Editing a nanobody against a bacterial STAS domain

The starting design is a 118-residue nanobody set against the helices of its target, a bacterial STAS domain-containing protein.

Target sequence: MTLRIVKISDGARTVLKLSGRIQARDIEKLREQMDGLIRGTVLDLQEVTLVDVEVVRFLGLCEAAGVELAHCSPYIREWLFREQVAGEES

Starting binder: EVQLVESGGGLVQPGRSLTLSCAASGFTISNRYMGWYRQAPGKQRELVAAIYGGLTLYADSVKGRFTISRDNAKNSIYLQMNSLRPEDTALYYCAAIVYRYRGSAAYWGQGTQVTVSS

Backbone model:
Amino acid sequence: MTLRIVKISDGARTVLKLSGRIQARDIEKLREQMDGLIRGTVLDLQEVTLVDVEVVRFLGLCEAAGVELAHCSPYIREWLFREQVAGEES
Amino acid sequence: EVQLVESGGGLVQPGRSLTLSCAASGFTISNRYMGWYRQAPGKQRELVAAIYGGLTLYADSVKGRFTISRDNAKNSIYLQMNSLRPEDTALYYCAAIVYRYRGSAAYWGQGTQVTVSS
Repeated sequence: MTLRIVKISDGARTVLKLSGRIQARDIEKLREQMDGLIRGTVLDLQEVTLVDVEVVRFLGLCEAAGVELAHCSPYIREWLFREQVAGEES
Repeated sequence: EVQLVESGGGLVQPGRSLTLSCAASGFTISNRYMGWYRQAPGKQRELVAAIYGGLTLYADSVKGRFTISRDNAKNSIYLQMNSLRPEDTALYYCAAIVYRYRGSAAYWGQGTQVTVSS
């Protein structure tokens, strides 16, 4: 299933609820929805079913930049860690 | 030991350009989340730009004017700042964000001052 994005304002912040499969080609769409929304933005991953490795990298970049990742599964958390370490410990 | 050392700041007139550099030592930047942040007097520190691999992310206030880049051979990241405005005046910091098994850690440089004034 293609990525679905629902934008919800929660008082002082904005929540982007993401549903379905997020593929590398969806990063541009997600980036457009986040434009100007770094601080105070939450990406809700509760209904995300599958992600590509490039998407994991992008989610890590967003979080490093200050975006909150809500309901980020242990699977994605493990991948964030492993992706950094697997390429670097030399 | 991990170190991030920023350079390239200075006093410039509005509309001019500067290039900031951040040299990393004690780790390899090629597979790390790296970024530029800034803090003006009386304001909270804010993201300017972040980079990981080929992916970049920019604050809306600098999009189209600033470009983050990475040179793995020099273990450095850069910030090309064009069309500078007085509002860009701030202390600019380089940072690396590392994901660990439990949580994350951030490493910060000491900062380089950029002042944009007539």

Residues are numbered sequentially along each chain, not by an antibody scheme. Every structure and binding outcome here is computed, and none is measured.

The binder's Y33, in CDR1, lies against target G60, L61, A64 and Q84. In CDR2, binder Y52, L55 and L57 together cover target R57, F58, L61 and C62. In CDR3, binder I97 meets target A64, while binder Y99 hydrogen-bonds to target G60, E63 and Q84. Each round edits the best design so far and is judged against it.

1. Q: Is V98E+Y99R an upgrade over the starting design for binding? A: Yes, it's a predicted upgrade, and both edits are kept. Binder R99 gives up the tyrosine's hydrogen bonds but still rests on target G60, E63 and L80, adding A64. It forms a salt bridge with target E63, which may outweigh the nearby positive charge of target R77. Binder position 98 only grazes the target before and after. Neither edit can be credited alone.

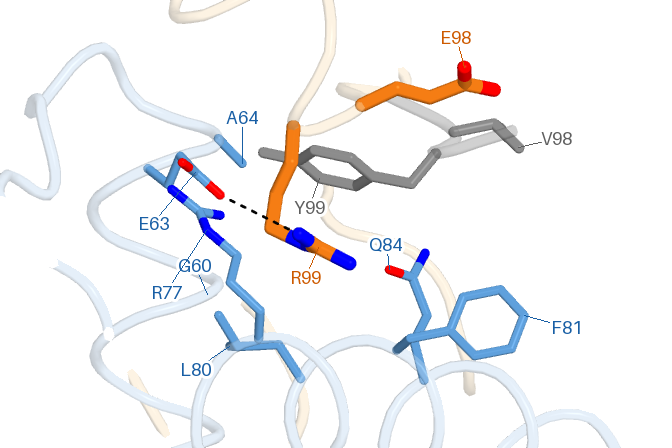
V98E+Y99R near target E63, R77 and L80, with the old binder laid onto the new pose, old side chains gray, new ones orange and target residues blue. Dashes in these pictures mark polar contacts in a single prediction; the description keeps to bonds found in a majority of the models.

2. Q: Is L57W+R99K an upgrade? A: No, a large predicted downgrade. The variant has no reliable placement, so its contacts are unknown. Tryptophan may be too bulky where binder L57 meets target I38, F58 and C62, and lysine may replace arginine poorly beside target E63 despite sharing its charge.

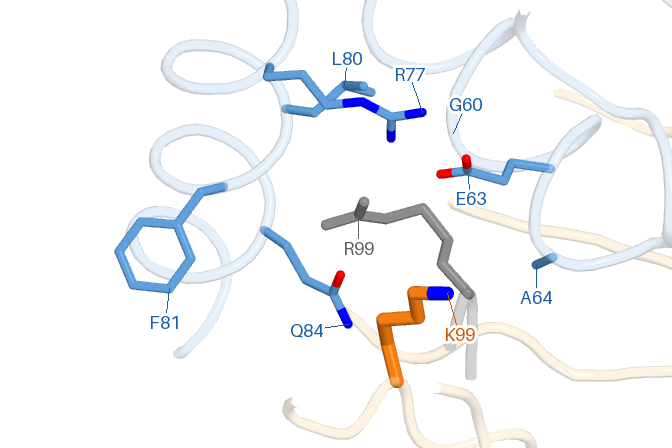
R99K near target E63 and L80, with the variant laid onto the earlier design's pose.

3. Q: Is Y52F+G103S tolerated without loss of affinity? A: No, predicted affinity falls. Binder F52 keeps target L61 but leaves R57. The backbone hydrogen bond from binder G103 to target A64 disappears, and binder R99 lifts off target G60 and A64. Glycine may allow a loop shape that serine resists.

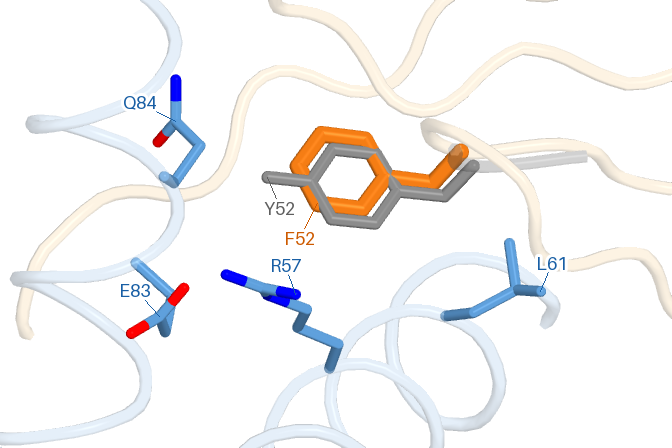
Y52F beside target R57, L61 and E83.

4. Q: Could A50T+R99Y give the binder a tighter hold on the target? A: No, the modelled hold stays similar, and neither edit is kept. Binder T50 reaches target L61, A64 and A65, where alanine only brushed L61. Binder Y99 trades the salt bridge for its original hydrogen bonds, and binder G103 loses its bond to target A64. Gains and losses may cancel.

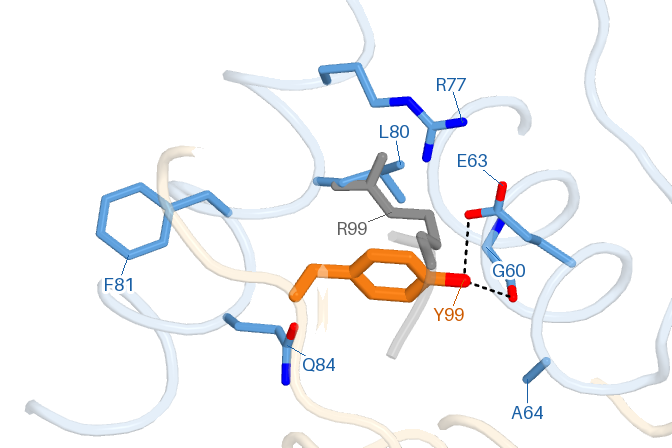
R99Y near target G60, E63 and Q84, with the old binder laid onto the new pose.

5. Q: What verdict would you give Y52M+R99N for binding the target? A: Unfavourable; predicted binding goes down. Binder M52 only skims the surface where tyrosine lay against target R57 and L61. Short, neutral N99 loses the salt bridge to target E63 and the surrounding packing. Either loss could be responsible.

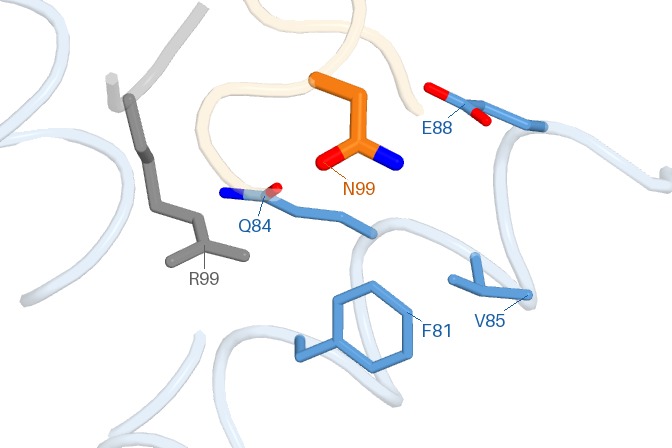
R99N near target F81 and Q84, with the old binder laid onto the new pose.

6. Q: Is I97M+Y101N an upgrade over the best design so far? A: Yes, it's a computed upgrade, and both edits carry forward. Binder I97 touched target A64, and the longer, flexible methionine covers A65 too, plausibly suiting this small nonpolar patch. Binder position 101 has no lasting contact before or after, but its edit may still contribute.

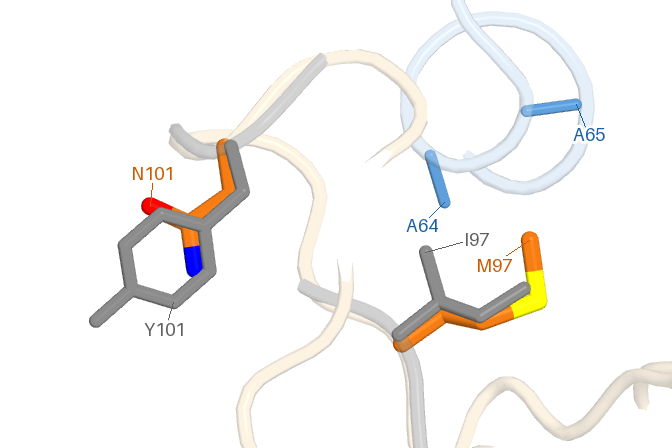
I97M+Y101N with target A64 and A65.

7. Q: Is N31D+R102W an upgrade? A: No, a steep downgrade in the prediction. Both positions touch only lightly before and after, binder 31 near target G87 and binder 102 near target E63 and G66, so contacts explain little. The pair makes the binder more negative, which may suit a surface bearing target E63, E68 and E88 poorly.

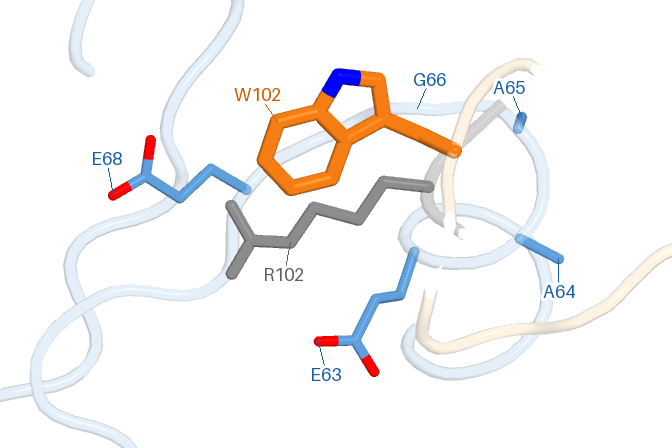
R102W near target E63, G66 and E68.

8. Q: Is L55Y tolerated without loss of affinity? A: Yes, with predicted affinity about unchanged, though the edit is not kept. The tyrosine stays on target F58, leaves R57, reaches I27 and hydrogen-bonds to E54. Binder Y52 also gains a hydrogen bond to target E83. Extra contacts need not improve a design.

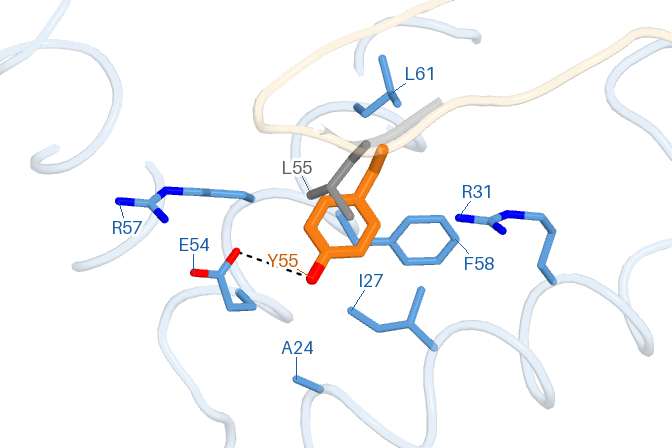
L55Y among target I27, E54, R57 and F58.

9. Q: Could E98V+A105S give the binder a tighter hold? A: No, the expected hold is much looser. Binder E98 sat near the like-charged target E88, while valine merely brushes target A64. Binder position 105 makes no stable contact either way. Removing a repulsion looks helpful, so the contacts do not explain this result.

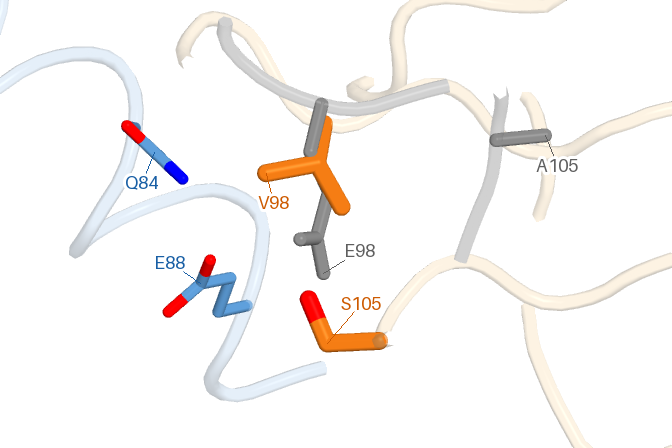
E98V+A105S with target Q84 and E88.

10. Q: What verdict would you give L57I+G103F? A: Strongly unfavourable; predicted binding drops sharply. Binder I57 keeps target L61 and gains I38, but loses F58 and C62. Binder F103 loses glycine's backbone bond to target A64, and binder M97 and R99 both shed packing. Isoleucine's different branching and a bulky ring in CDR3 may each disturb the fit.

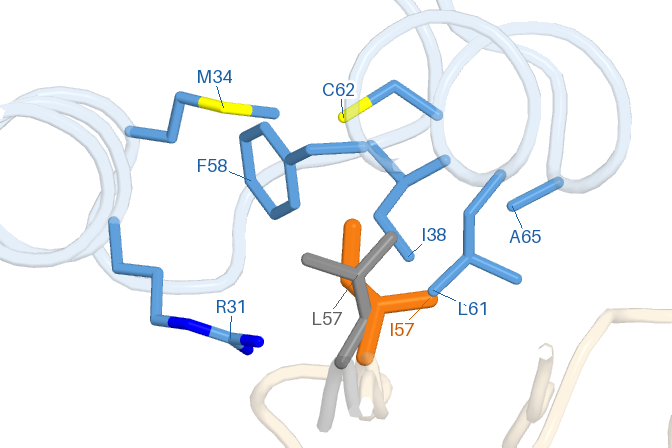
L57I among target I38, F58, L61 and C62.

11. Q: Is N31M+Y33W an upgrade over the best design so far? A: No, it's a large predicted downgrade. Binder M31 settles against target G87, which asparagine only grazed, and binder W33 covers the same residues as tyrosine. Binder R99 loses target A64, but contacts appear elsewhere, leaving no clear explanation for so large a fall.

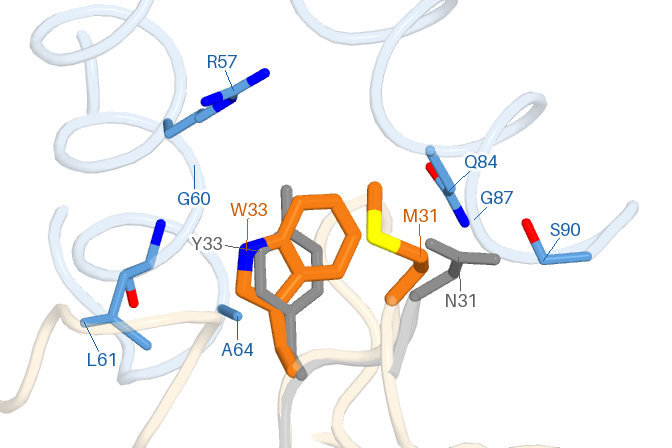
N31M+Y33W near target L61, A64, Q84 and G87.

12. Q: Is L57S+A59F an upgrade? A: No, a major computed downgrade, with no dependable bound structure. Small, polar serine probably cannot replace binder L57 on the nonpolar target F58, L61 and C62. Phenylalanine may also crowd the spot where binder A59 just reached target I38.

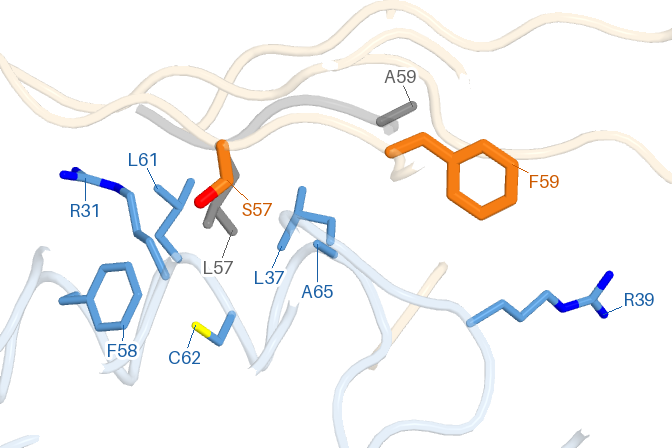
L57S+A59F with target L37, F58, L61 and C62.

13. Q: Is Y33S+R99E tolerated without loss of affinity? A: No, predicted affinity falls a long way. Binder S33 retains only a faint touch on target L61, where the ring also covered G60, A64 and Q84. Binder E99 keeps some packing but, being negative, cannot form the salt bridge with target E63. Both changes plausibly hurt.

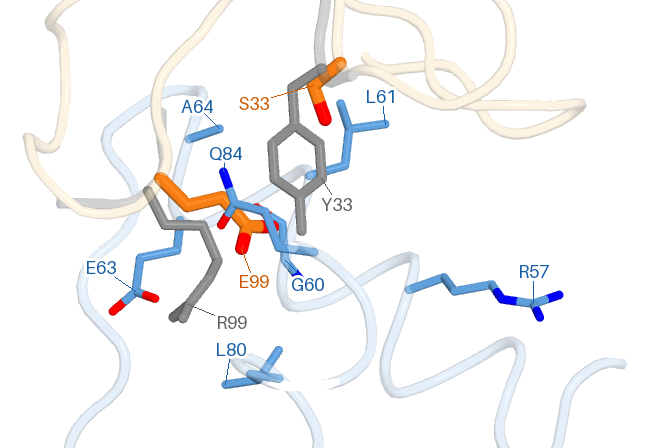
Y33S+R99E near target G60, L61, E63 and Q84.

14. Q: Could R102W alone give the binder a tighter hold? A: No, the modelled hold is looser. Tryptophan rests on target R39 and G66, whereas arginine hovered near target E63 and E68, perhaps offering a useful positive charge. The fall is smaller than in round 7, suggesting that N31D adds to the loss there.

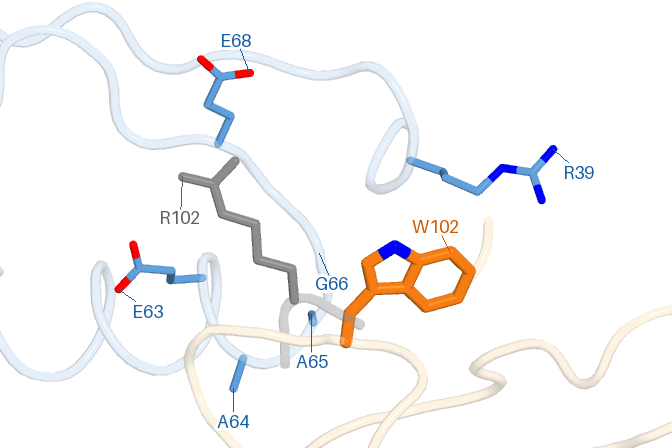
R102W near target R39, E63, G66 and E68.

15. Q: What verdict would you give F27L+Y52F? A: Neutral; predicted binding is about flat, and neither edit is kept. Binder position 27 has no sustained contact either way. Binder F52 loses a hydrogen bond to the backbone of target E83 but stays on R57 and L61. The ring seems to matter more than the hydroxyl, casting suspicion on G103S in round 3, although that round starts from a different design.

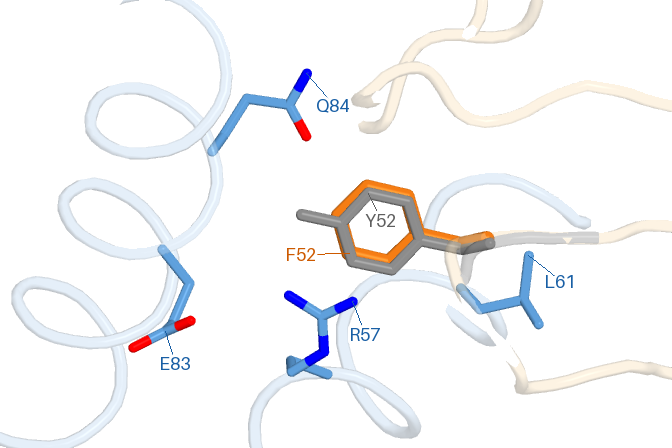
Y52F with target R57, L61 and E83.

16. Q: Is T56Y+R102L an upgrade over the best design so far? A: No, it's a predicted sideways move and is not kept. Binder position 56 retains its hydrogen bond to target R31, made through the binder's backbone. Binder L102 sits closer than arginine did, against target G60 and E63, with a backbone bond to E63. The binder shifts, gaining CDR1 contacts while its Y52, M97 and R99 lose some packing, apparently an even trade.

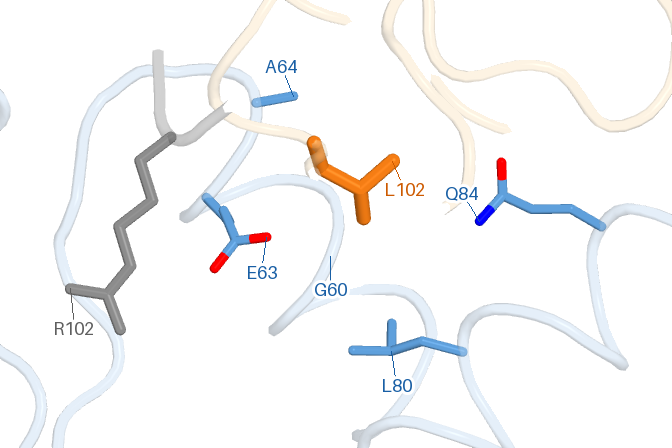
R102L near target G60 and E63, with the old binder laid onto the new pose.

17. Q: Is G53L an upgrade? A: Yes, a predicted upgrade, and it is kept. Binder G53 had no persistent contact, while leucine lies against target R57, probably using the nonpolar stretch of that arginine's side chain. Neighbouring binder Y52 gains packing and a hydrogen bond with target E83. As the only edit, G53L earns the credit.

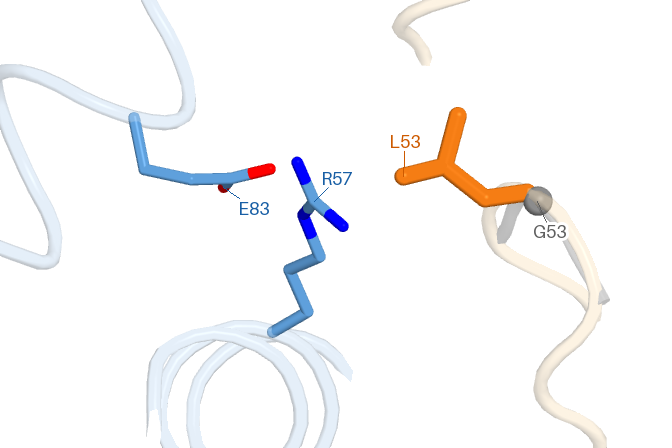
G53L beside target R57 and E83.

18. Q: Is Y52D tolerated without loss of affinity? A: No, much of the predicted affinity is lost. Aspartate forms a salt bridge with target R57 and still touches L61, but loses E83. Binder Y33 also leaves target Q84, and binder R99 leaves target A64. A new charge pair apparently cannot replace the broad aromatic surface.

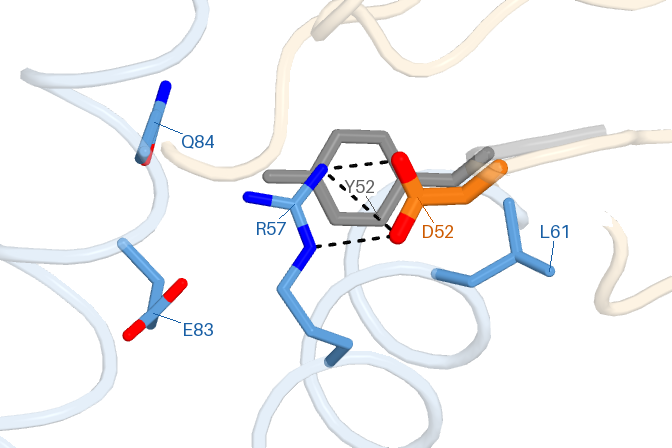
Y52D among target R57, L61, E83 and Q84.

The best design overall comes from round 17 and carries G53L+I97M+V98E+Y99R+Y101N. It is predicted to bind far better than the start, and its interface is modelled with confidence.

Final binder: EVQLVESGGGLVQPGRSLTLSCAASGFTISNRYMGWYRQAPGKQRELVAAIYLGLTLYADSVKGRFTISRDNAKNSIYLQMNSLRPEDTALYYCAAMERRNRGSAAYWGQGTQVTVSS

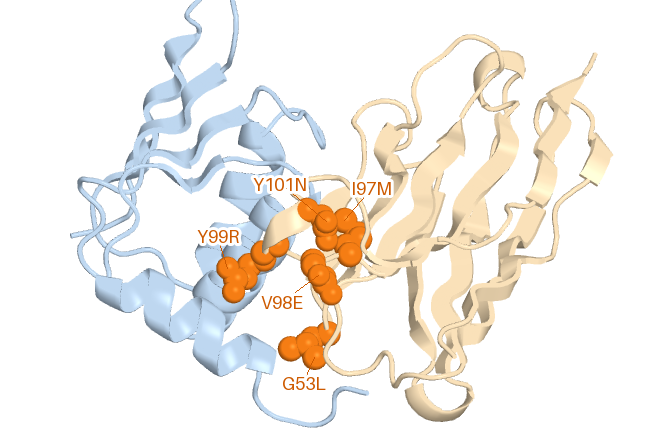
The whole final complex, with the target pale blue, the binder pale orange and side chains that differ from the start as orange spheres.

The predictions favour a binder that covers the target helix from R57 to A65 and reaches across to target L80, E83 and Q84. In CDR1 and CDR2, that means tyrosine at binder 33, an aromatic ring at 52, leucine at 53 against target R57, and leucine at binder 57 over target F58, L61 and C62. Binder 55 accepts leucine or tyrosine. In CDR3, they favour binder M97 over target A64 and A65, and binder R99 paired with target E63. These arrive alongside binder N101 and E98 respectively, so their separate worth is unknown, and tyrosine at 99 does about as well when paired with A50T.

The predictions argue against small or polar replacements at binder 33, 52 and 57, acidic residues at 31 and 99, tryptophan at 33, 57 and 102, and giving up E98 or G103. Of these warnings, only Y52D and R102W rest on single edits. Overall, they favour extending nonpolar contact while preserving the existing rings and loop shape, and a new hydrogen bond or salt bridge alone is no assurance of a gain.